Designing a minibinder against nucleoid-associated protein DEALK_16500

The chemical problem at this site is a mixed, mostly helical surface on which methionines and leucines lie among lysines, glutamines and serines. A binder has to cover the greasy side chains without burying their polar neighbours unpaired. The target is nucleoid-associated protein DEALK_16500, or possibly one domain of it, and the binder is a helical protein of 88 residues.

Target sequence: MDFSKVKQAMELKQQLDKIQKELAKIIVEAERGPVKVTANGQQKLISITINPEAVIPAKTKQLEDNILKTINDAMEKAKKESSKQMAGMMGGMGLPGLG

Starting binder: SSEEEEEEEEELEEELREMLISMAKFIIPMMEQLIESGKISESELEKYKEKLEDMIINLESGPPSADELEKYLEFLEEVFRILKRAMQ

Folding the sequences together gives this model.
Amino acid sequence: MDFSKVKQAMELKQQLDKIQKELAKIIVEAERGPVKVTANGQQKLISITINPEAVIPAKTKQLEDNILKTINDAMEKAKKESSKQMAGMMGGMGLPGLG
Amino acid sequence: SSEEEEEEEEELEEELREMLISMAKFIIPMMEQLIESGKISESELEKYKEKLEDMIINLESGPPSADELEKYLEFLEEVFRILKRAMQ
Repeated sequence: MDFSKVKQAMELKQQLDKIQKELAKIIVEAERGPVKVTANGQQKLISITINPEAVIPAKTKQLEDNILKTINDAMEKAKKESSKQMAGMMGGMGLPGLG
Repeated sequence: SSEEEEEEEEELEEELREMLISMAKFIIPMMEQLIESGKISESELEKYKEKLEDMIINLESGPPSADELEKYLEFLEEVFRILKRAMQ
């Protein structure tokens, strides 16, 4: 294994690491009724916020349904926004050694 | 000494192995996301995704030869060229 191959891999990984870092900076938010969810462009859930007035023991199933739907909404928004930004990042950065 | 040279070569090969695994694990979900969103519509990319999955399995199951590592790096470079071309 010669050093030039390891250097080529390092350069490619650095470009991917930059894309990963930029995706992490993308923040999206979804809201349904009393539930807000934020996620990032790496599709990591960042926060869930629930209006305390909606925390009613007799209505637990309704709250669970809202949470689930809001998470799914946030994840869909994260996928769409990161895909849009990723196309720009790959086109705008130029990938040295790739051509 | 030759012991130090062997240790350095093994360390470089392990470093390359870890980088290849890391890159492939990032590329696969990126490809899935781009295909799902309609940014990439070519069915050929599914074949490349399967090869990336096989590459990860092989790299994680044991130390590959130096020739295998170089071949996998060349394959990853090809995948990036295809992705860049597909996105225009």

However plausible they seem, all structures and binding effects here are computed, not measured. Each variant is built on and compared with the best design so far, called the parent sequence. Swaps always refer to the binder.

Variant 1. E36D changes a first-helix residue that forms a salt bridge with target K79. E70A and L83I change third-helix residues that lie against target M1 and K5, and target M90, respectively. The swaps render the binder neither more nor less potent in prediction, and the parent sequence stays. The aspartate keeps the bridge and the isoleucine still meets target M90, while the alanine only grazes target K5, a loss that seems affordable.

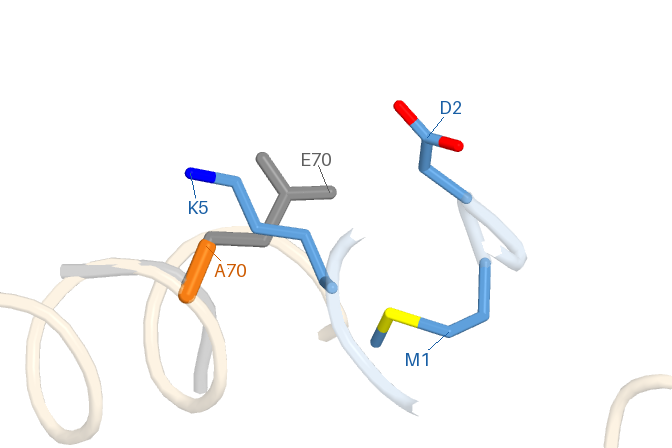
E70A near target M1, D2 and K5, with the old side chain in gray, the new one in orange and target residues in blue. The close-ups each come from a single predicted structure, whose polar contacts are dashed; the text counts only contacts that most of the models share.

Variant 2. M87L replaces a third-helix methionine resting on target A87 and M90. It appears, in the model, to improve binding and is carried forward. Leucine keeps both partners, so the contacts offer little explanation. Being less flexible, it may pay less to settle into the same nonpolar spot.

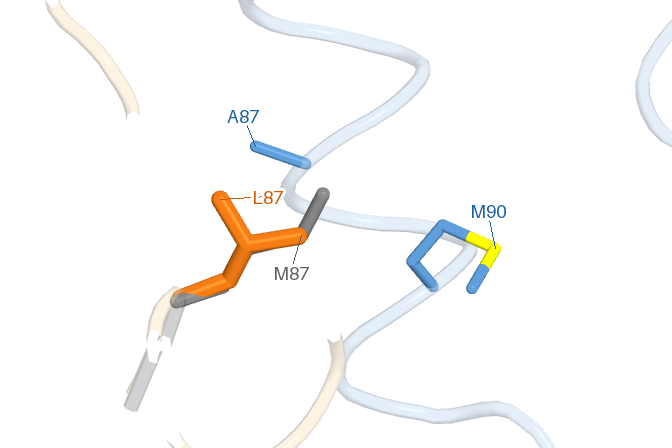
M87L beside target A87 and M90.

Variant 3. Q33N shortens a first-helix side chain that hydrogen bonds to target Q43, S82, S83 and the K79 backbone, and touches target M86. The predicted hold on the target stays about as it was, and the swap is not kept. Asparagine retains only the bond to target S82 and the contact with M86, so the full polar network seems dispensable.

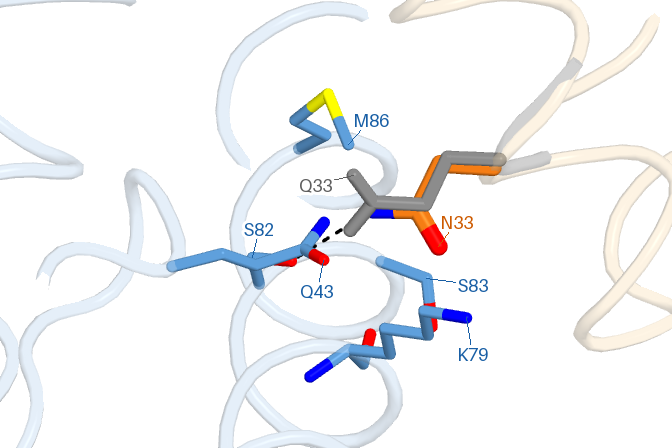
Q33N among target Q43, K79, S82, S83 and M86.

Variant 4. E36L removes the charge paired with target K79, while A66S and L69F alter third-helix residues touching target M1. The set is expected to weaken binding and is dropped. The leucine merely leans on target K79, the serine bonds to the target M1 backbone, and the phenylalanine spreads across target M1, K5, V6 and A9. Binder E9 and L12 lose contacts with this end of the target. Crowding by the ring or loss of the salt bridge could be responsible.

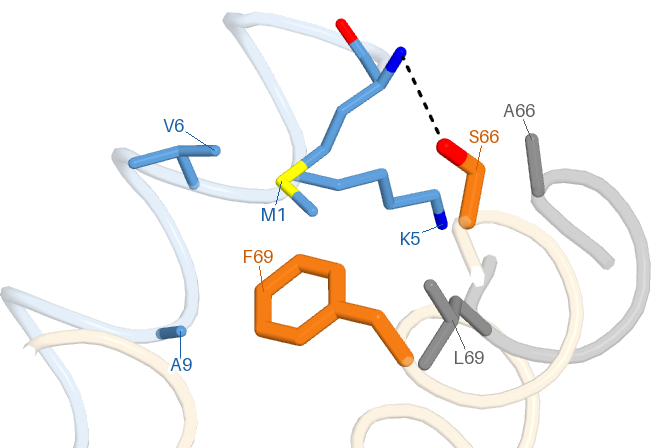
L69F and A66S near target M1, K5, V6 and A9.

Variant 5. M30W puts a large ring in place of a first-helix methionine lying against target M86 and M90. It renders the binder less potent in the prediction and is rejected. Tryptophan meets target L23, S82 and M86 but leaves M90, and binder M23, I27 and Q33 each lose a contact. The rigid ring probably disturbs packing that a pliable chain accommodates.

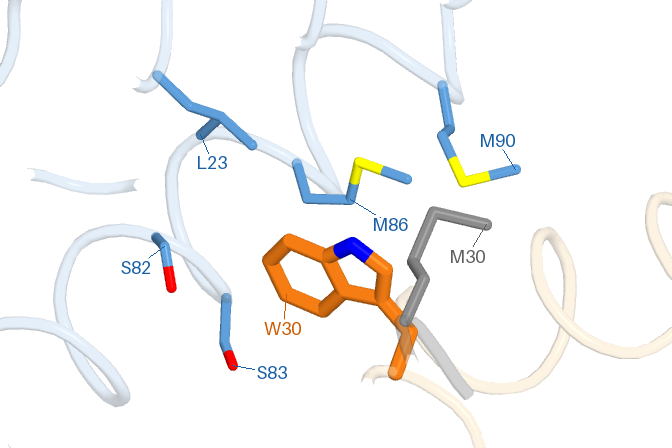
M30W with target L23, S82, S83, M86 and M90.

Variant 6. E13I and L34S alter first-helix residues touching target M1, and target S83 and M86, respectively. K84H replaces a third-helix lysine that lies on target G91 and bonds to the M93 backbone. Together they appear to impair predicted binding severely, and none is kept. The isoleucine and serine find no lasting partner, the histidine shifts to target M90, and binder E9 loses its bond to the target M1 backbone. Lost contact at both ends of the interface is a likely cause, though no swap is isolated.

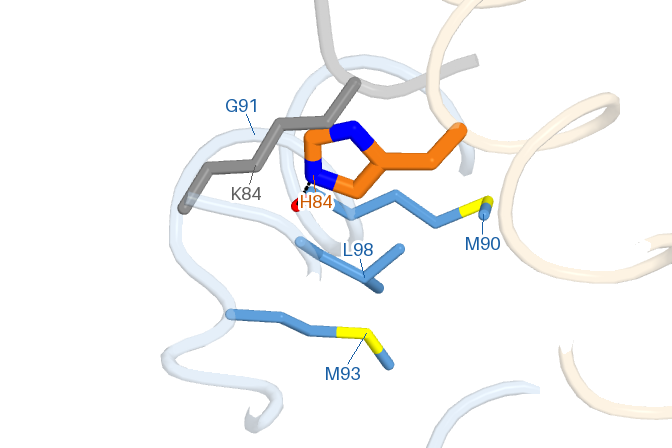
K84H near target M90, G91, M93 and L98.

Variant 7. L34R alone changes the first-helix leucine that covers target S83 and M86. It leaves the modelled hold looser, so the parent sequence stands. Arginine, like serine before it, makes no stable contact, and binder K39 comes off target S83. This position seems to need a nonpolar side chain.

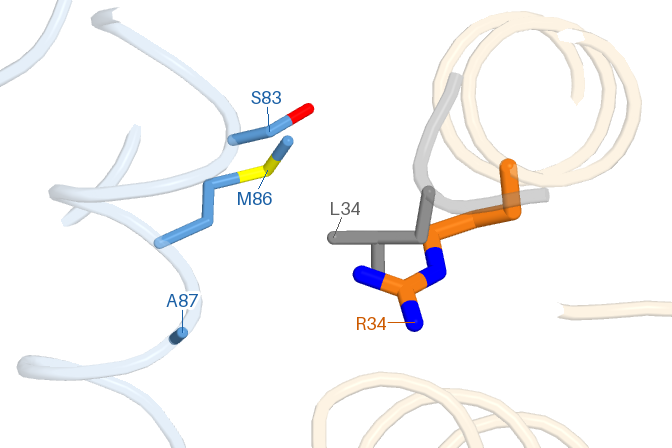
L34R near target S83, M86 and A87.

Variant 8. E13I again replaces the glutamate on target M1, Q33N shortens the glutamine bonded around target S82, and K71R changes a third-helix residue with no regular partner. The combination is expected to weaken binding greatly and is discarded. Neither isoleucine nor arginine engages the target, the asparagine only brushes it, and binder E9 again loses its backbone bond. Since Q33N is tolerated alone and E13I recurs from variant 6, suspicion falls on E13I, without proof.

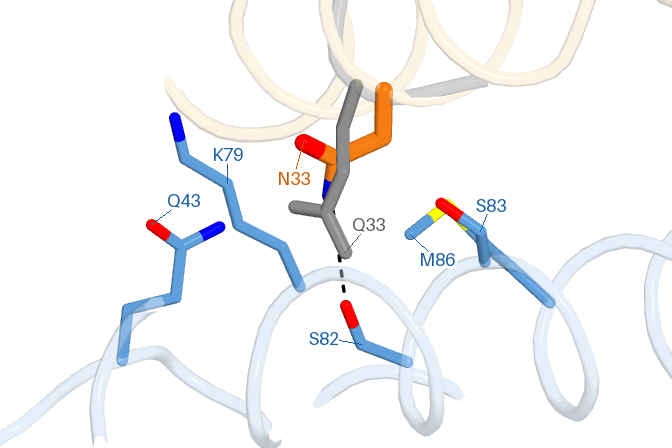
Q33N in this variant, with target Q43, K79, S82, S83 and M86.

Variant 9. L16E and F26W change first-helix residues lying on target M1, and target L16 and Q20, respectively. L87N changes the leucine on target A87 and M90. The swaps render the binder far less potent in prediction and are dropped. The complex cannot be modelled reliably, so the new contacts are unknown. Making two nonpolar contact residues polar while enlarging a third could plausibly disrupt the fit.

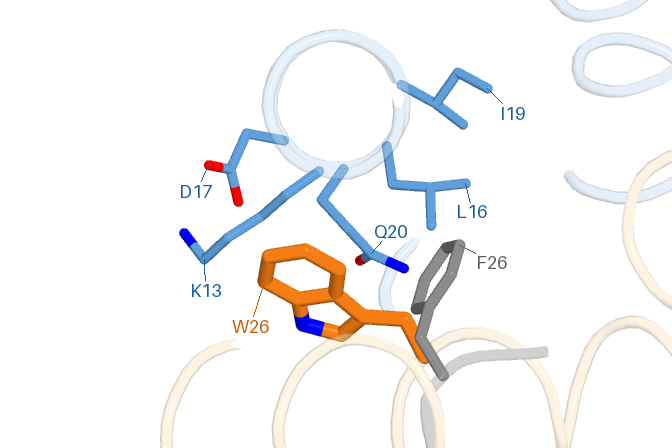
F26W with target K13, L16, D17, I19 and Q20.

Variant 10. R81K replaces a third-helix arginine resting on target L98. It appears to have no real effect on computed binding and is not adopted. Lysine keeps the charge but only skims target L95, suggesting that the original contact with this loop adds little.

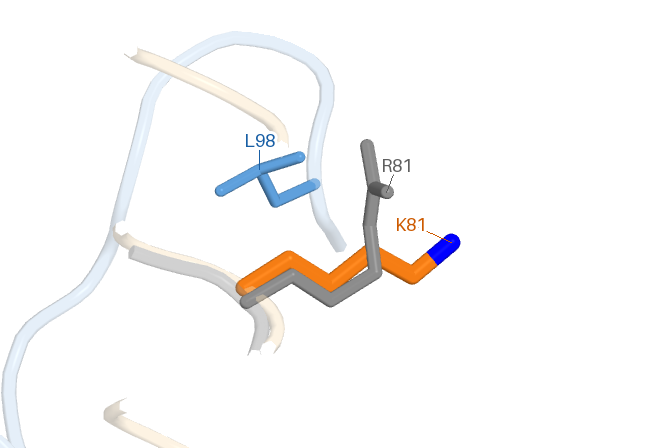
R81K near target L98.

Variant 11. M19E changes a first-helix residue covering target A9, M10 and K13, and F26L shrinks the ring on target L16 and Q20. E77D shortens a third-helix residue that grazes target Q8 and L12. The predicted hold becomes looser, and the parent sequence stays. The glutamate keeps only target M10, the leucine adds target K13, and the aspartate meets target L95 and L98. Binder Q33 also loses hydrogen bonds. Several modest disturbances may add up.

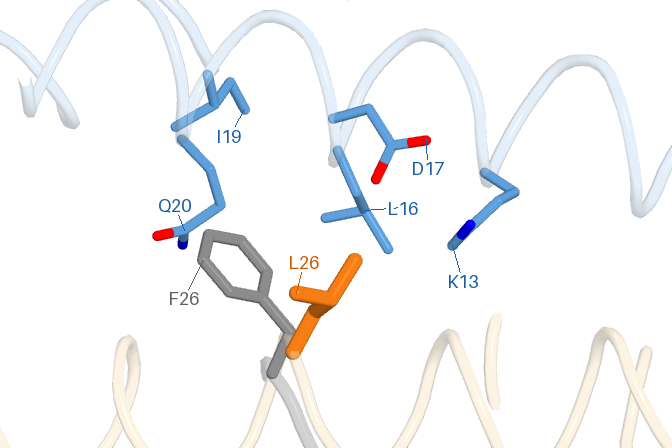
F26L with target K13, L16, D17, I19 and Q20.

Variant 12. K39Y replaces a lysine in a binder loop that touches target S83. It is expected to improve binding and joins the parent sequence. Tyrosine covers target S83, K84 and A87, and binder L34 now reaches target A87 too. The ring probably extends the packed surface, and removing a positive charge near the target's lysines may also help.

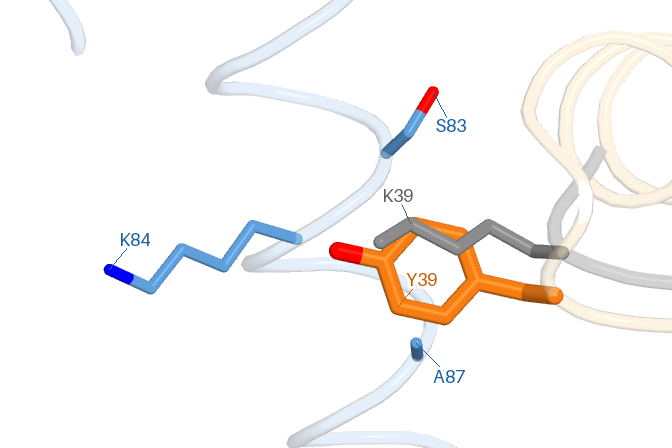
K39Y against target S83, K84 and A87.

Variant 13. M19L changes the residue over target A9, M10 and K13. E77D and R81Q change residues only lightly touching target Q8 and L12, and target L95 and L98, respectively. The set renders the binder neither more nor less potent in the model and is not retained. Leucine keeps target A9 and K13, aspartate stays marginal and glutamine disengages. Little that matters seems to be lost.

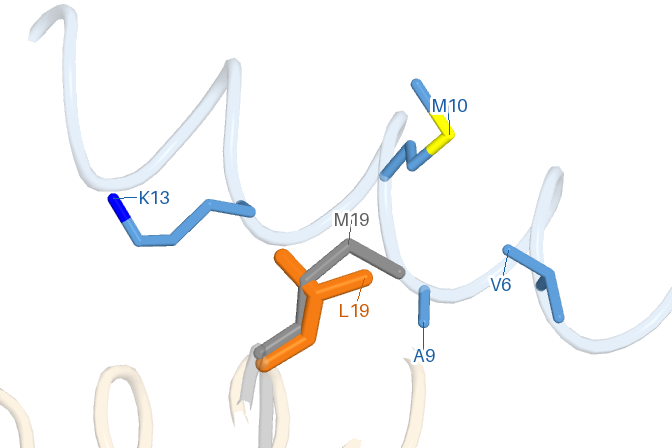
M19L near target V6, A9, M10 and K13.

Variant 14. E4T changes a residue early in the first helix with no lasting target contact. It appears to have no effect on predicted binding, and the parent sequence stands. Threonine also stays clear of the target, as fits a position outside the interface.

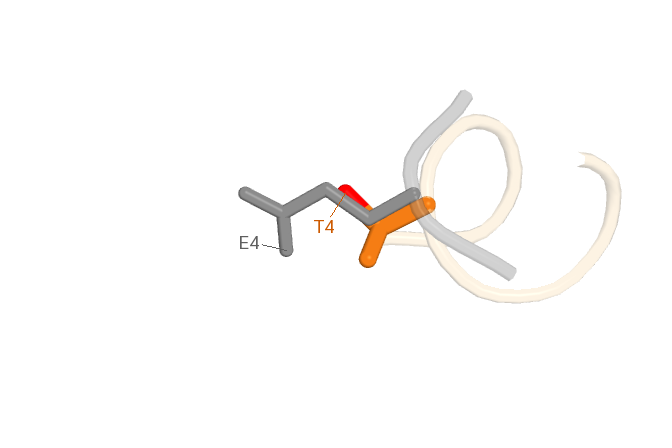
E4T, with no target residue close enough to be drawn.

Variant 15. E15K reverses the charge of a first-helix residue that skims target V6 and M10. It leaves the computed hold as it was and is not kept. Lysine touches them just as lightly, probably because neither charge has anything to gain from these nonpolar neighbours.

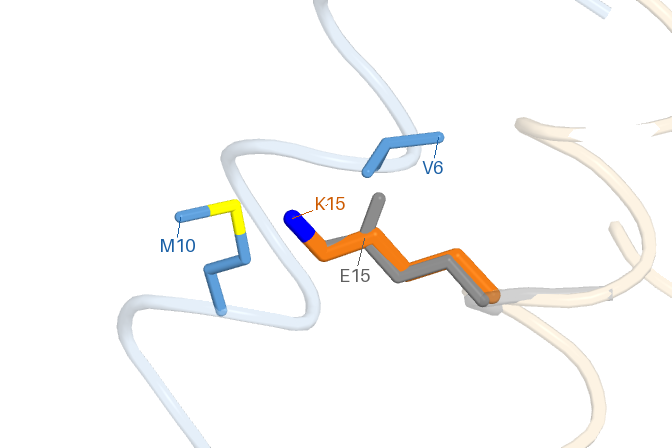
E15K near target V6 and M10.

Variant 16. Three first-helix swaps come together: E15F at the fringe of target V6 and M10, I27L against target L16, and S37E in place of a serine bonded to target S83. They are expected to improve binding, and all are carried forward. The phenylalanine settles on target M10 and the leucine keeps target L16. The glutamate lies along target K79 and S83 and forms a salt bridge with K80, despite the like charge of nearby target E76. Both the ring contact and the ion pair could help, but their shares are unknown.

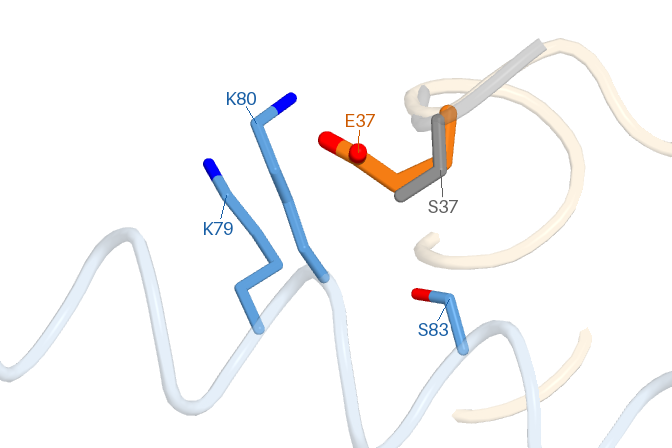
S37E with target K79, K80 and S83.

Variant 17. M23R, F26W and M30N alter the middle of the first helix, where the old residues cover target L12, K13 and L16, target L16 and Q20, and target M86 and M90, respectively. They render the binder far less potent in prediction and are rejected. Arginine gains a salt bridge to target D17 and a hydrogen bond to Q20 but leaves L12 and K13. Tryptophan moves off target L16 toward I19, M86 and M90, and asparagine keeps only target M86. The polar gains evidently fail to repay the disturbed nonpolar packing.

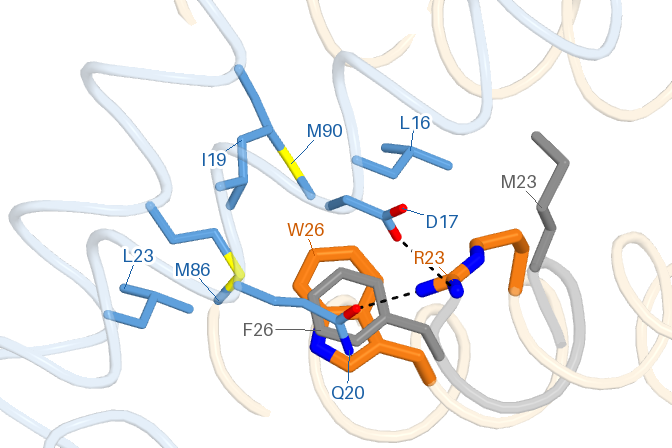
F26W and M23R among target L16, D17, I19, Q20, L23, M86 and M90.

Variant 18. F26T replaces the first-helix ring on target L16 and Q20 with a small branched side chain. It appears to leave modelled binding about the same and is not adopted. Threonine reaches both partners, so an aromatic ring seems unnecessary here, and the smaller size of F26L is unlikely to explain variant 11 by itself.

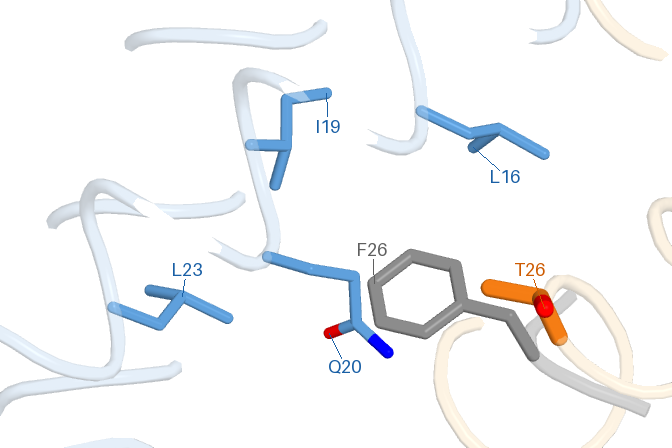
F26T with target L16, I19, Q20 and L23.

Variant 19. M19E, now alone, replaces the methionine over target A9, M10 and K13. It leaves the predicted hold much as it was, and the parent sequence stays. Glutamate only grazes target K13, while binder F15 picks up target V6 and binder E9 and E13 regain target M1. These shifts may compensate. The loss in variant 11 may therefore depend on its combination of swaps or on its earlier parent sequence.

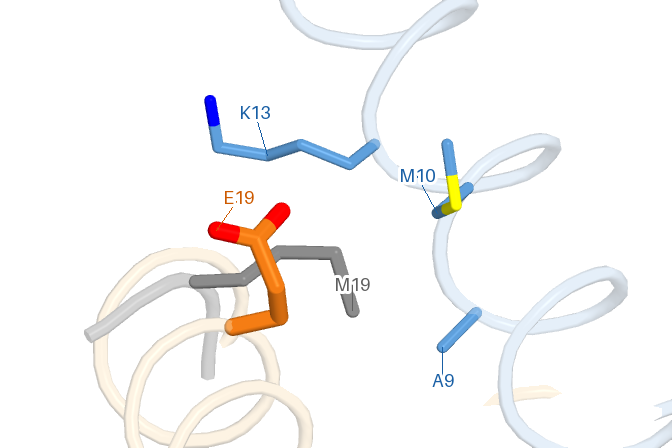
M19E near target A9, M10 and K13.

The best design overall is variant 16, which carries E15F, I27L, S37E, K39Y and M87L. It is predicted to bind far better than the starting binder, and its interface is modelled with confidence.

Final binder: SSEEEEEEEEELEEFLREMLISMAKFLIPMMEQLIEEGYISESELEKYKEKLEDMIINLESGPPSADELEKYLEFLEEVFRILKRALQ

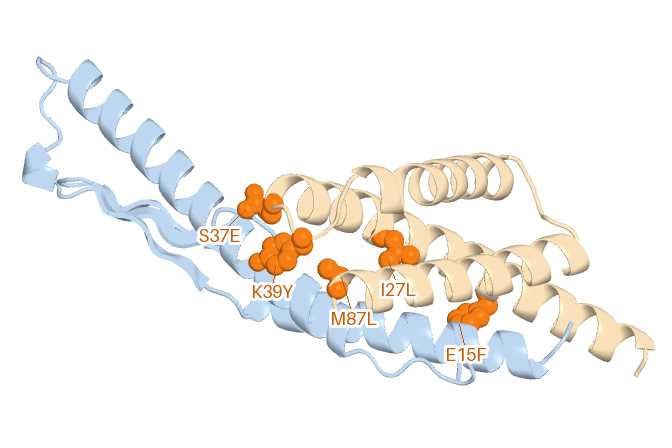
The whole final complex, with the target in pale blue, the binder in pale orange and side chains that differ from the start as orange spheres.

The predictions favor a nonpolar centre, with binder M23, L27 and F80 covering target L16 and binder M30, L83 and L87 covering target M90. They prefer methionine to tryptophan at binder position 30 and leucine to methionine at 87. Beside this centre, they favor leucine at binder position 34 and tyrosine at 39, over target S83 and A87. Acidic side chains at binder positions 36 and 37 suit target K79 and K80, and phenylalanine at 15 suits target M10, although these are tested only alongside other swaps.

Binder positions 4, 15, 19, 26, 33 and 81 each tolerate a single swap with little predicted change, though that does not ensure such swaps combine safely. The predictions argue against polar replacements at binder position 34 and extra bulk at 30. Less certainly, they also disfavor E13I, F26W and polar residues at binder positions 16, 23, 30 and 87, all of which appear only in combinations with large predicted losses.